Q: The target is a PIN domain-containing protein from Pseudomonadota, with this sequence: MRVILDTNILLSGLLSPCGLPARLIDAWLDRRFVLVSHPIQIDEFRTVSRRDKIRNLVRPSEAGRLVNQIAALAEMPSRLPQVQRSRDPRDDFLLALCEAGSADRLVTGDKDDLLSLRHHGASRIVTAATFAKEIDL

The starting minibinder is: SEKMRIFSSAKDTILDIILDSDDFDRDIKKFTFVFMQEIQDEDEDEDEDEEFKRSVKKLEKLYKFLKKESGDKDNKALKDFKNILEKLKKYI

Computed backbone of the complex, before any changes:
């Protein structure tokens, strides 16, 4: 199963080590699914983790470790199609990544722009709770 | 929909208010961030008005939790949160 975890899910995994997002990251590292990512998402994660409001909540070593794990272990499609389906261009990037990476799931908490779409082609757009249940966590 | 966009904007504003406050420690701020990422769900069979009401109810639970963690002390962040929450209730 090929899965995209959105940037805020990844960040939530660092902020709450016993929470559901952290358990999804551990399931990925245990090879329970293939993570699909992209250098653009890695740059977004770095930017968000370094914002003034977030910076003192995140240990830089933990953020750096996760970035290194994604860069080394995630599948990274090189060509992204143009997608204009959401109201936010950054969310259109995630939908393009669904196509380029042949993702089965896009895991997100964004109801307004992503969850409300329900799917993008063959990719289902789900919450962390729904995905965790699907893989028996 | 207009109600869910209003909710999403309010949710983001409340999160910023709590993250900027000096009245809450790191663990409370982390909890609030994670709570906000998980507040909405994917139940498409629920109508928009019921979804909005349930989402506002979840924010009320967060407000009560934060007020309890502050020892029921008066602070600006909780006042601002309460004001936003009351505005959201007008759409119910």
């Amino acid at each position: 199963m090929r899965v995209i975890l959105d940037t805020n899910i990844l960040l939530s995994g660092l902020l709450s080590p016993c929470g559901l997002p952290a358990r999804l990251i551990d399931a990925w590292l245990d090879r329970r699914f293939v993570l699909v990512s992209h250098p653009i998402q890695i740059d977004e994660f770095r930017t968000v983790s370094r914002r003034d409001k977030i910076r003192n909540l995140v240990r830089p070593s933990e953020a750096g470790r996760l970035v290194n794990q994604i860069a080394a272990l995630a599948e990274m499609p090189s060509r992204l199609p143009q997608v204009q389906r959401s109201r936010d261009p950054r969310d259109d990037f995630l939908l393009a990544l669904c196509e380029a990476g042949s993702a089965d799931r896009l895991v997100t908490g964004d109801k307004d722009d992503l969850l409300s779409l329900r799917h993008h082609g063959a990719s289902r757009i789900v919450t962390a709770a729904t995905f965790a249940k699907e893989i028996d966590l | 929909s207009e109600k869910m966009r209003i909710f999403s904007s309010a949710k983001d504003t409340i999160l910023d208010i709590i993250l900027d406050s000096d009245d809450f420690d790191r663990d409370i701020k982390k909890f609030t961030f994670v709570f906000m990422q998980e507040i909405q769900d994917e139940d498409e069979d629920e109508d928009e008005d019921e979804e909005f009401k349930r989402s506002v109810k979840k924010l009320e639970k967060l407000y009560k939790f934060l007020k309890k963690e502050s020892g029921d002390k008066d602070n600006k962040a909780l006042k601002d949160f309460k004001n936003i929450l009351e505005k959201l209730k007008k759409y119910i």

A: All the structures and binding outcomes here are computational predictions, and none has been measured.

Q: Is binding gained or reduced with S8Y, E38W and Q40E in the binder?

A: Greatly reduced, by prediction. Originally, binder Ser8 only grazes target Asp112, Glu38 brushes target Leu20 and Pro21, and Gln40 rests against target Lys111. The two new aromatic rings may lack room, but the mutant has no reliable pose to confirm that. The starting design remains the current lead.

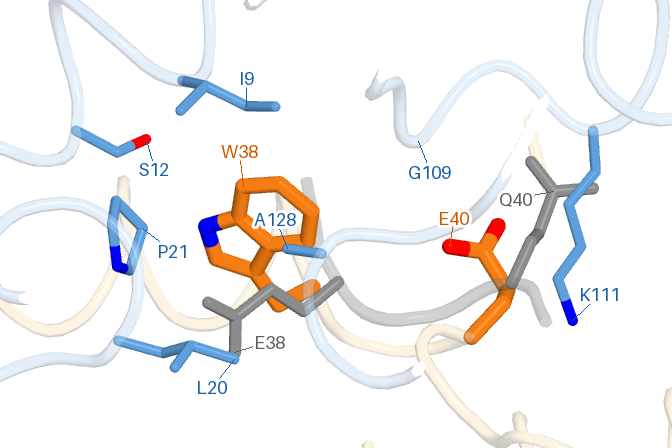
E38W and Q40E near target Leu20, Pro21 and Lys111, with old side chains gray, new ones orange and target residues blue. Dashes in these pictures mark polar contacts in a single prediction; the discussion ignores those that don't recur across predictions.

Q: Do L19Q and K30Y compromise recognition of the target?

A: Yes, predicted recognition is badly compromised, so neither is kept. In the current lead, Leu19 on helix 1 lies against target Lys53, and Lys30 on helix 2 against target Leu15 and Leu57. A polar glutamine or a bulky tyrosine could disturb that packing, though the mutant cannot be placed with confidence.

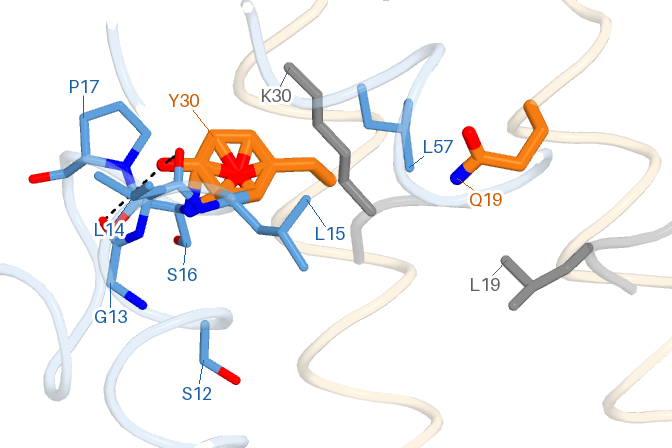
K30Y and L19Q, shown with target Leu15, Ser16 and Leu57.

Q: With D20N and R26L, is binding tightened or loosened?

A: Much loosened, by the look of the prediction, and both are dropped. Binder Asp20 forms a salt bridge with target Lys53, while Arg26 hydrogen-bonds to the backbone of target Asn56. The new pose is uncertain, but asparagine lacks the charge for the first interaction and leucine's side chain has no donor for the second.

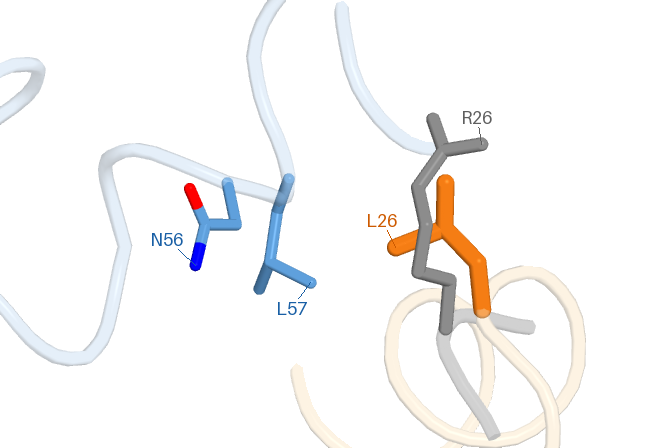
R26L beside target Asn56 and Leu57.

Q: What verdict would you give D20N with E42V?

A: Unfavourable; predicted binding goes down, and the current lead stands. Glu42, in the binder's loop, hydrogen-bonds to target Thr127 and Thr130, which valine's side chain cannot do. With no trustworthy pose, and Asp20's charge also gone, the cost cannot be assigned to either mutation.

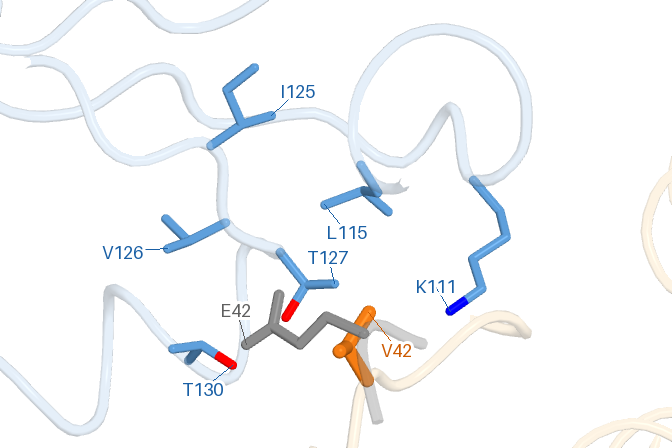
E42V near target Val126, Thr127 and Thr130.

Q: What happens to binding if we go with L19Q, V34E and E51R?

A: It is predicted to get far weaker, so these are discarded. Besides changing Leu19, this puts a charge where binder Val34 meets target Ser12 and Ser16, and reverses the charge of Glu51, which pairs with target Lys111 from helix 3. Any of these could hurt; no dependable pose emerges.

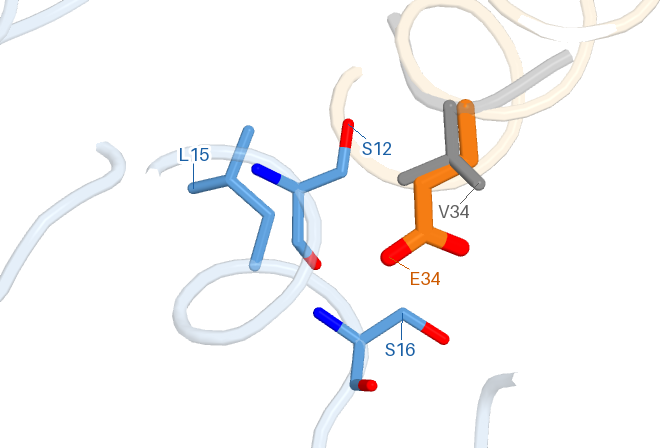
V34E, laid onto the earlier design's pose, with target Ser12, Leu15 and Ser16.

Q: Is binding gained or reduced with Q40E and E42R?

A: Reduced, in the model, and neither carries forward. Binder Gln40 touches target Lys111, so an acid there might seem attractive. However, arginine at 42 cannot accept hydrogen bonds from the target's threonines as glutamate can. That is only a possible cause, since the mutant's placement is unresolved.

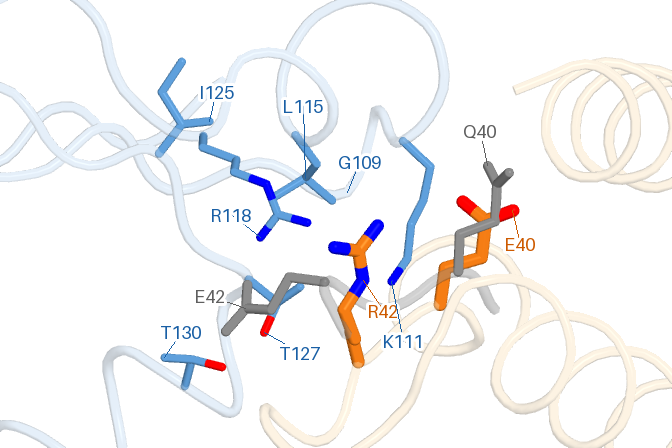
E42R and Q40E near target Lys111, Thr127 and Thr130.

Q: Do Q37F, D41L and D43Q compromise recognition?

A: Yes, computed recognition suffers, leaving the current lead in place. Binder Gln37 hydrogen-bonds to target Asn8, Asp41 uses its backbone to bond with target Lys111, and Asp43 has no lasting contact. Phenylalanine would forfeit the Asn8 bond, which may matter, but the new contacts are unclear.

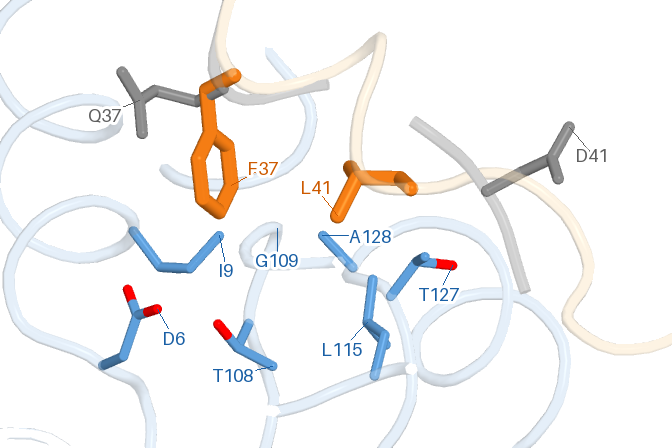
D41L and Q37F, laid onto the earlier design's pose, with target Ile9, Gly109 and Leu115.

Q: With S1Q and D41E, is binding tightened or loosened?

A: Seemingly neither, by prediction, so they are not adopted. Binder position 1 makes no steady contact either way. Glu41 loses the backbone bond to target Lys111, and binder Glu44 loses its salt bridge with target Arg118, suggesting that those interactions contribute little here.

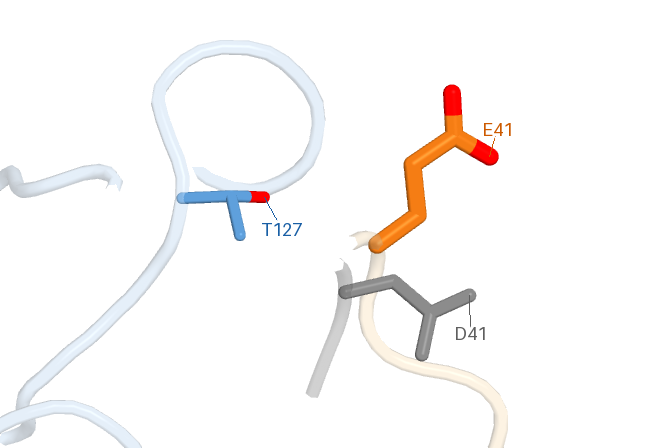
D41E with target Thr127.

Q: What verdict would you give Q37N with Q40Y?

A: Very favourable; predicted binding goes up sharply, and this becomes the current lead. The shorter Asn37 on helix 2 still touches target Asn8 but moves its hydrogen bond to target Ser12. Tyr40 in the loop lies against target Lys111 as glutamine does, perhaps offering the lysine's carbon chain a broader surface. Binder Ser8 gains a hydrogen bond to target Asp112 and Glu38 settles against target Pro21, while Asp41's backbone bond goes. Neither mutation can be credited alone.

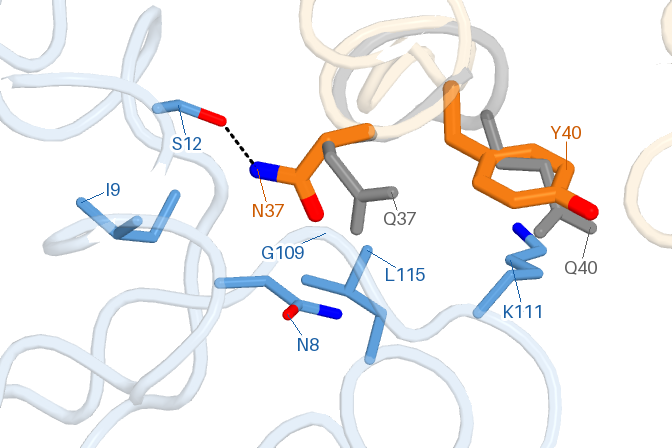
Q37N and Q40Y near target Asn8, Ser12 and Lys111.

Q: What happens to binding if we add R5L and Y40E?

A: Modelled binding gets much weaker, so both are rejected. Binder Arg5 sits near target Arg87, and removing that like charge might be expected to help. But glutamate at 40 gives up the ring against target Lys111, which could outweigh any relief. Without a credible pose, this remains conjecture.

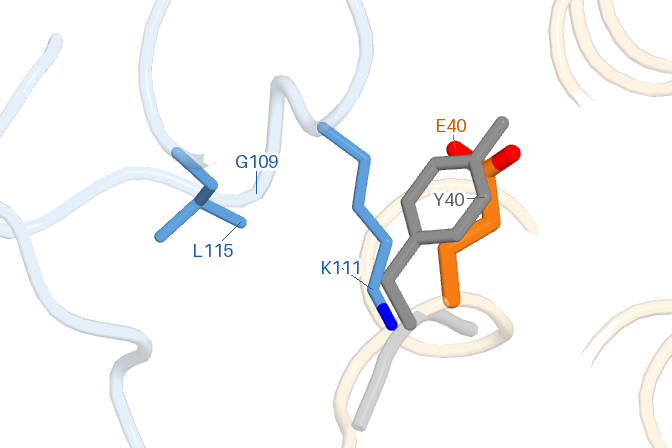
Y40E near target Gly109, Lys111 and Leu115.

Q: Is binding gained or reduced with R5G and F33I?

A: Sharply reduced, the prediction says, and the current lead holds. Binder Phe33 sits in a hydrophobic patch of target Leu11, Leu15 and Ile54, whereas the smaller isoleucine reaches only Leu15. Gly5 just skims target Asp112 and may also destabilize helix 1, so both mutations could contribute.

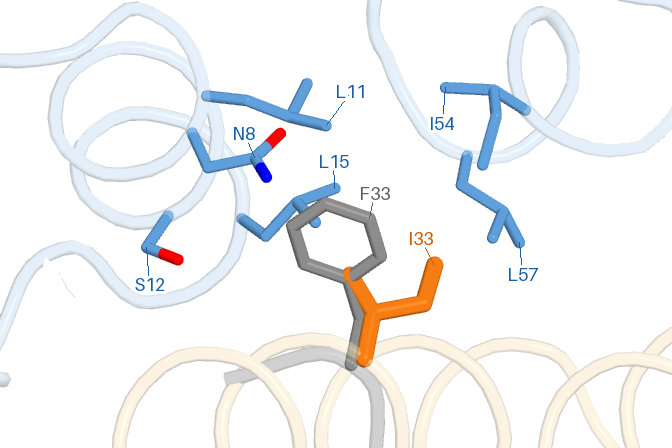
F33I with target Leu11, Leu15 and Ile54.

Q: Do Y40N, E42G and E51K compromise recognition?

A: Yes, predicted recognition is compromised, and none is kept. Binder Asn40 trades packing against target Lys111 for contact with target Leu115 and a bond to the backbone of Gly109. Gly42 lets go of the target's threonines, and Lys51 pairs with target Asp112 instead of Lys111. The new contacts apparently fail to repay the losses.

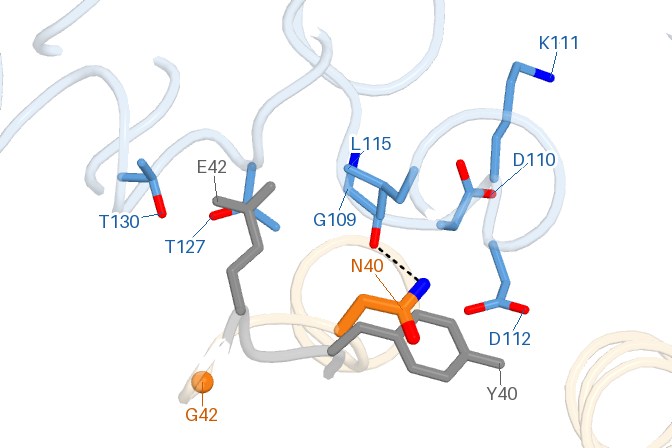
Y40N and E42G near target Gly109, Lys111, Leu115 and Thr127.

Q: With M4L and D16S, is binding tightened or loosened?

A: Seemingly neither; computed binding is about level, so the current lead stays. On helix 1, Leu4 nestles against target Lys111 and Asp112, where methionine hardly reaches. Ser16 replaces a salt bridge to target Lys53 with a hydrogen bond. The effects may cancel, or both may be small.

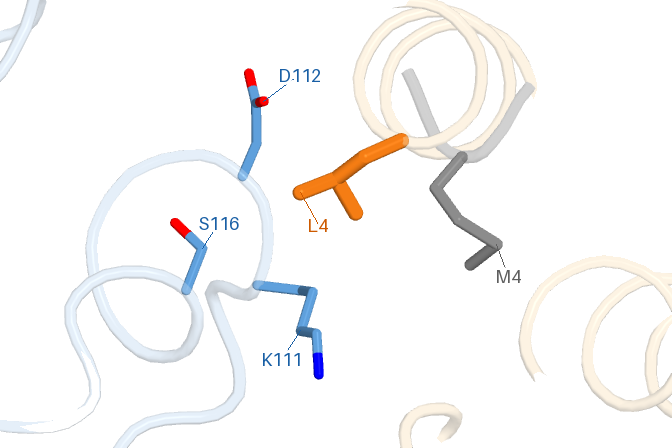
M4L near target Lys111, Asp112 and Ser116.

Q: What verdict would you give K29W, Y40V and E42T?

A: Strongly unfavourable; expected binding falls a long way, and all are set aside. In the current lead, Lys29 leans on target Leu57, Tyr40 on target Lys111, and Glu42 bonds to the target's threonines. Tryptophan may crowd its site while the shorter loop residues fall short of theirs, but no reliable pose settles this.

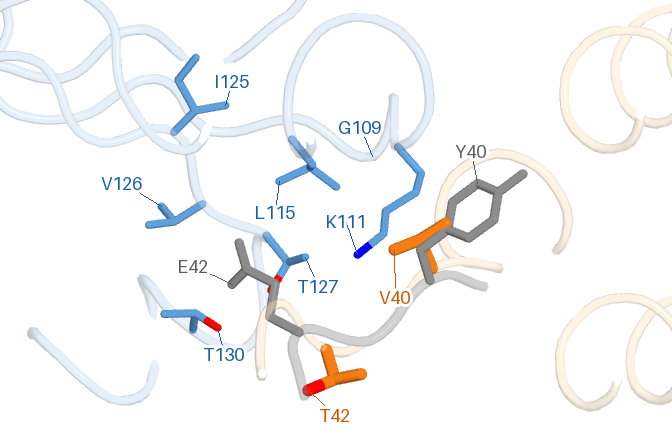
E42T and Y40V near target Lys111, Thr127 and Thr130.

Q: What happens to binding if we go with N37V and E42W?

A: It gets far weaker in the prediction, so neither stays. Binder Val37 still touches target Asn8 but cannot hydrogen-bond to target Ser12. Trp42 merely brushes target Lys111, Thr127 and Thr130, without glutamate's hydrogen bonds. Losing polar partners at both sites is a plausible explanation.

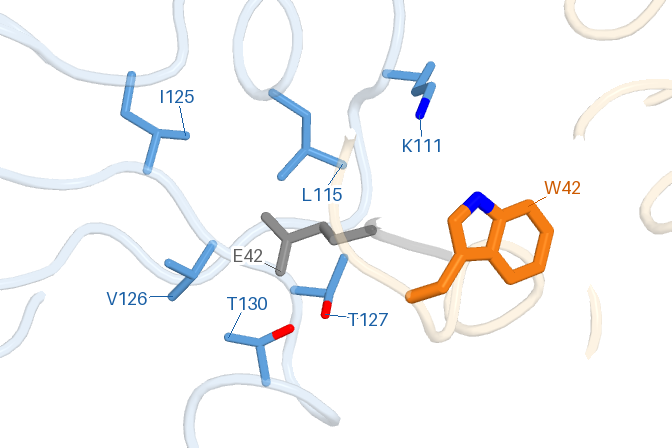
E42W near target Lys111, Thr127 and Thr130.

Q: Is binding gained or reduced with L19I and F33I?

A: Heavily reduced, as modelled, and the current lead is unchanged. Binder Ile19 keeps the contact with target Lys53, while Ile33 again loses target Leu11 and Ile54. Both F33I mutants share this loss and a large drop, which implicates the missing ring, although neither isolates it.

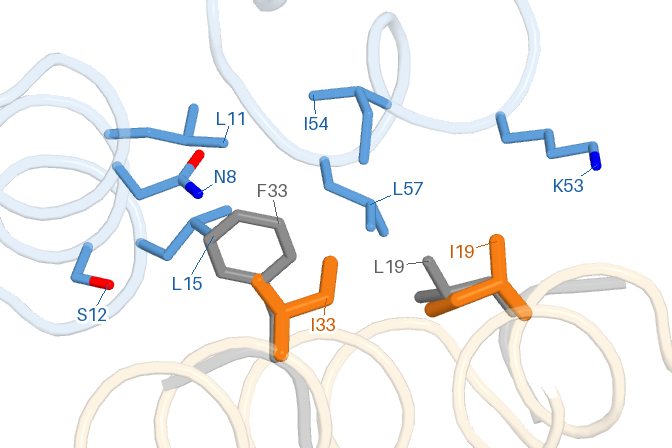
F33I and L19I with target Leu11, Leu15, Lys53 and Ile54.

Q: Do I18V, E38N and E44R compromise recognition?

A: No, predicted recognition improves, and this mutant becomes the current lead. Binder position 38 exchanges contact with target Pro21 for a hydrogen bond to target Ser12, while Asn37 shifts its bond to target Asn8. Where Glu44 has no steady partner, Arg44 forms a salt bridge with target Asp112 and touches target Ser116. Binder Ile39 also gains a backbone-to-backbone bond with target Gly109. Position 18 stays off the interface, so better polar pairing seems the likelier cause, though the mutations are not separated.

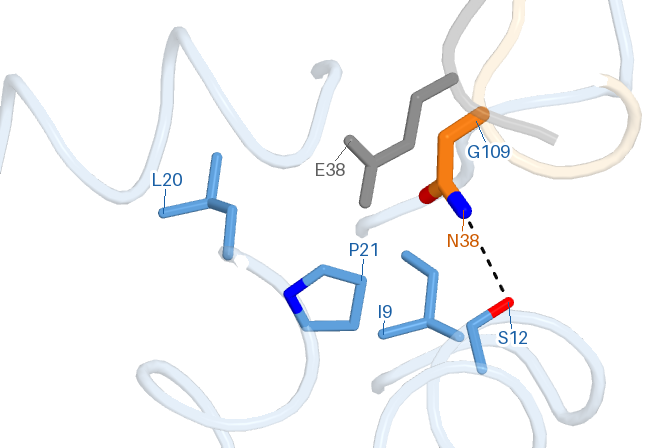
E38N near target Ser12, Pro21 and Gly109.

Q: With R26P, M36L and D43V, is binding tightened or loosened?

A: Greatly loosened, going by the prediction, so none is retained. Binder Pro26 loses the bond to target Asn56, scarcely reaches target Leu57 and may distort helix 2. Leu36 gives up a faint contact with target Asp110, and Val43 swaps a hydrogen bond to target Thr130 for packing against target Arg118. Either lost bond could contribute.

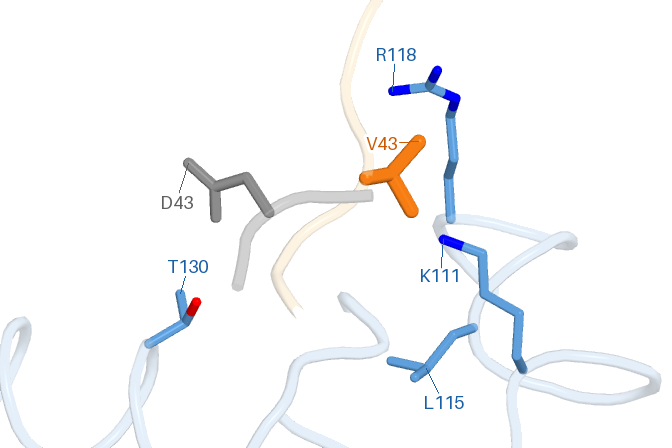
D43V near target Arg118 and Thr130.

Q: Which design comes out best overall?

A: The one carrying I18V, Q37N, E38N, Q40Y and E44R. It has a confidently modelled interface and is predicted to bind far better than the start. Its sequence is: SEKMRIFSSAKDTILDIVLDSDDFDRDIKKFTFVFMNNIYDEDRDEDEDEEFKRSVKKLEKLYKFLKKESGDKDNKALKDFKNILEKLKKYI

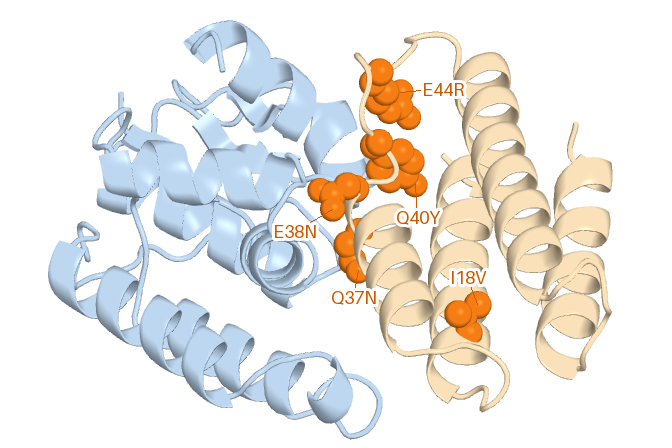
The whole final complex, with the target pale blue, the binder pale orange and side chains that differ from the start as orange spheres.

Q: What does this target want from a binder?

A: On helix 2, the predictions favor a large hydrophobic ring at 33 for target Leu11, Leu15 and Ile54, arginine at 26 for target Asn56 and Leu57, and short amides at 37 and 38 for target Asn8 and Ser12. On helix 1, they keep Leu19 and Asp20 against target Lys53.

In the binder's loop, they favor tyrosine at 40, which ends up covering target Gly109 through Asp112 and Leu115, with backbone bonds from 39 and 40 to Gly109. Arg44 and Glu46 complement target Asp112 and Arg118, and Asp43 bonds to target Thr130.

They disfavor mutants that shrink the rings at 33 or 40, or put nonpolar residues at 26, 37 or 43. Every mutant replacing Glu42 also fares worse, although it is not among the final design's steady contacts. Since all the mutations come in combinations, each preference is an inference.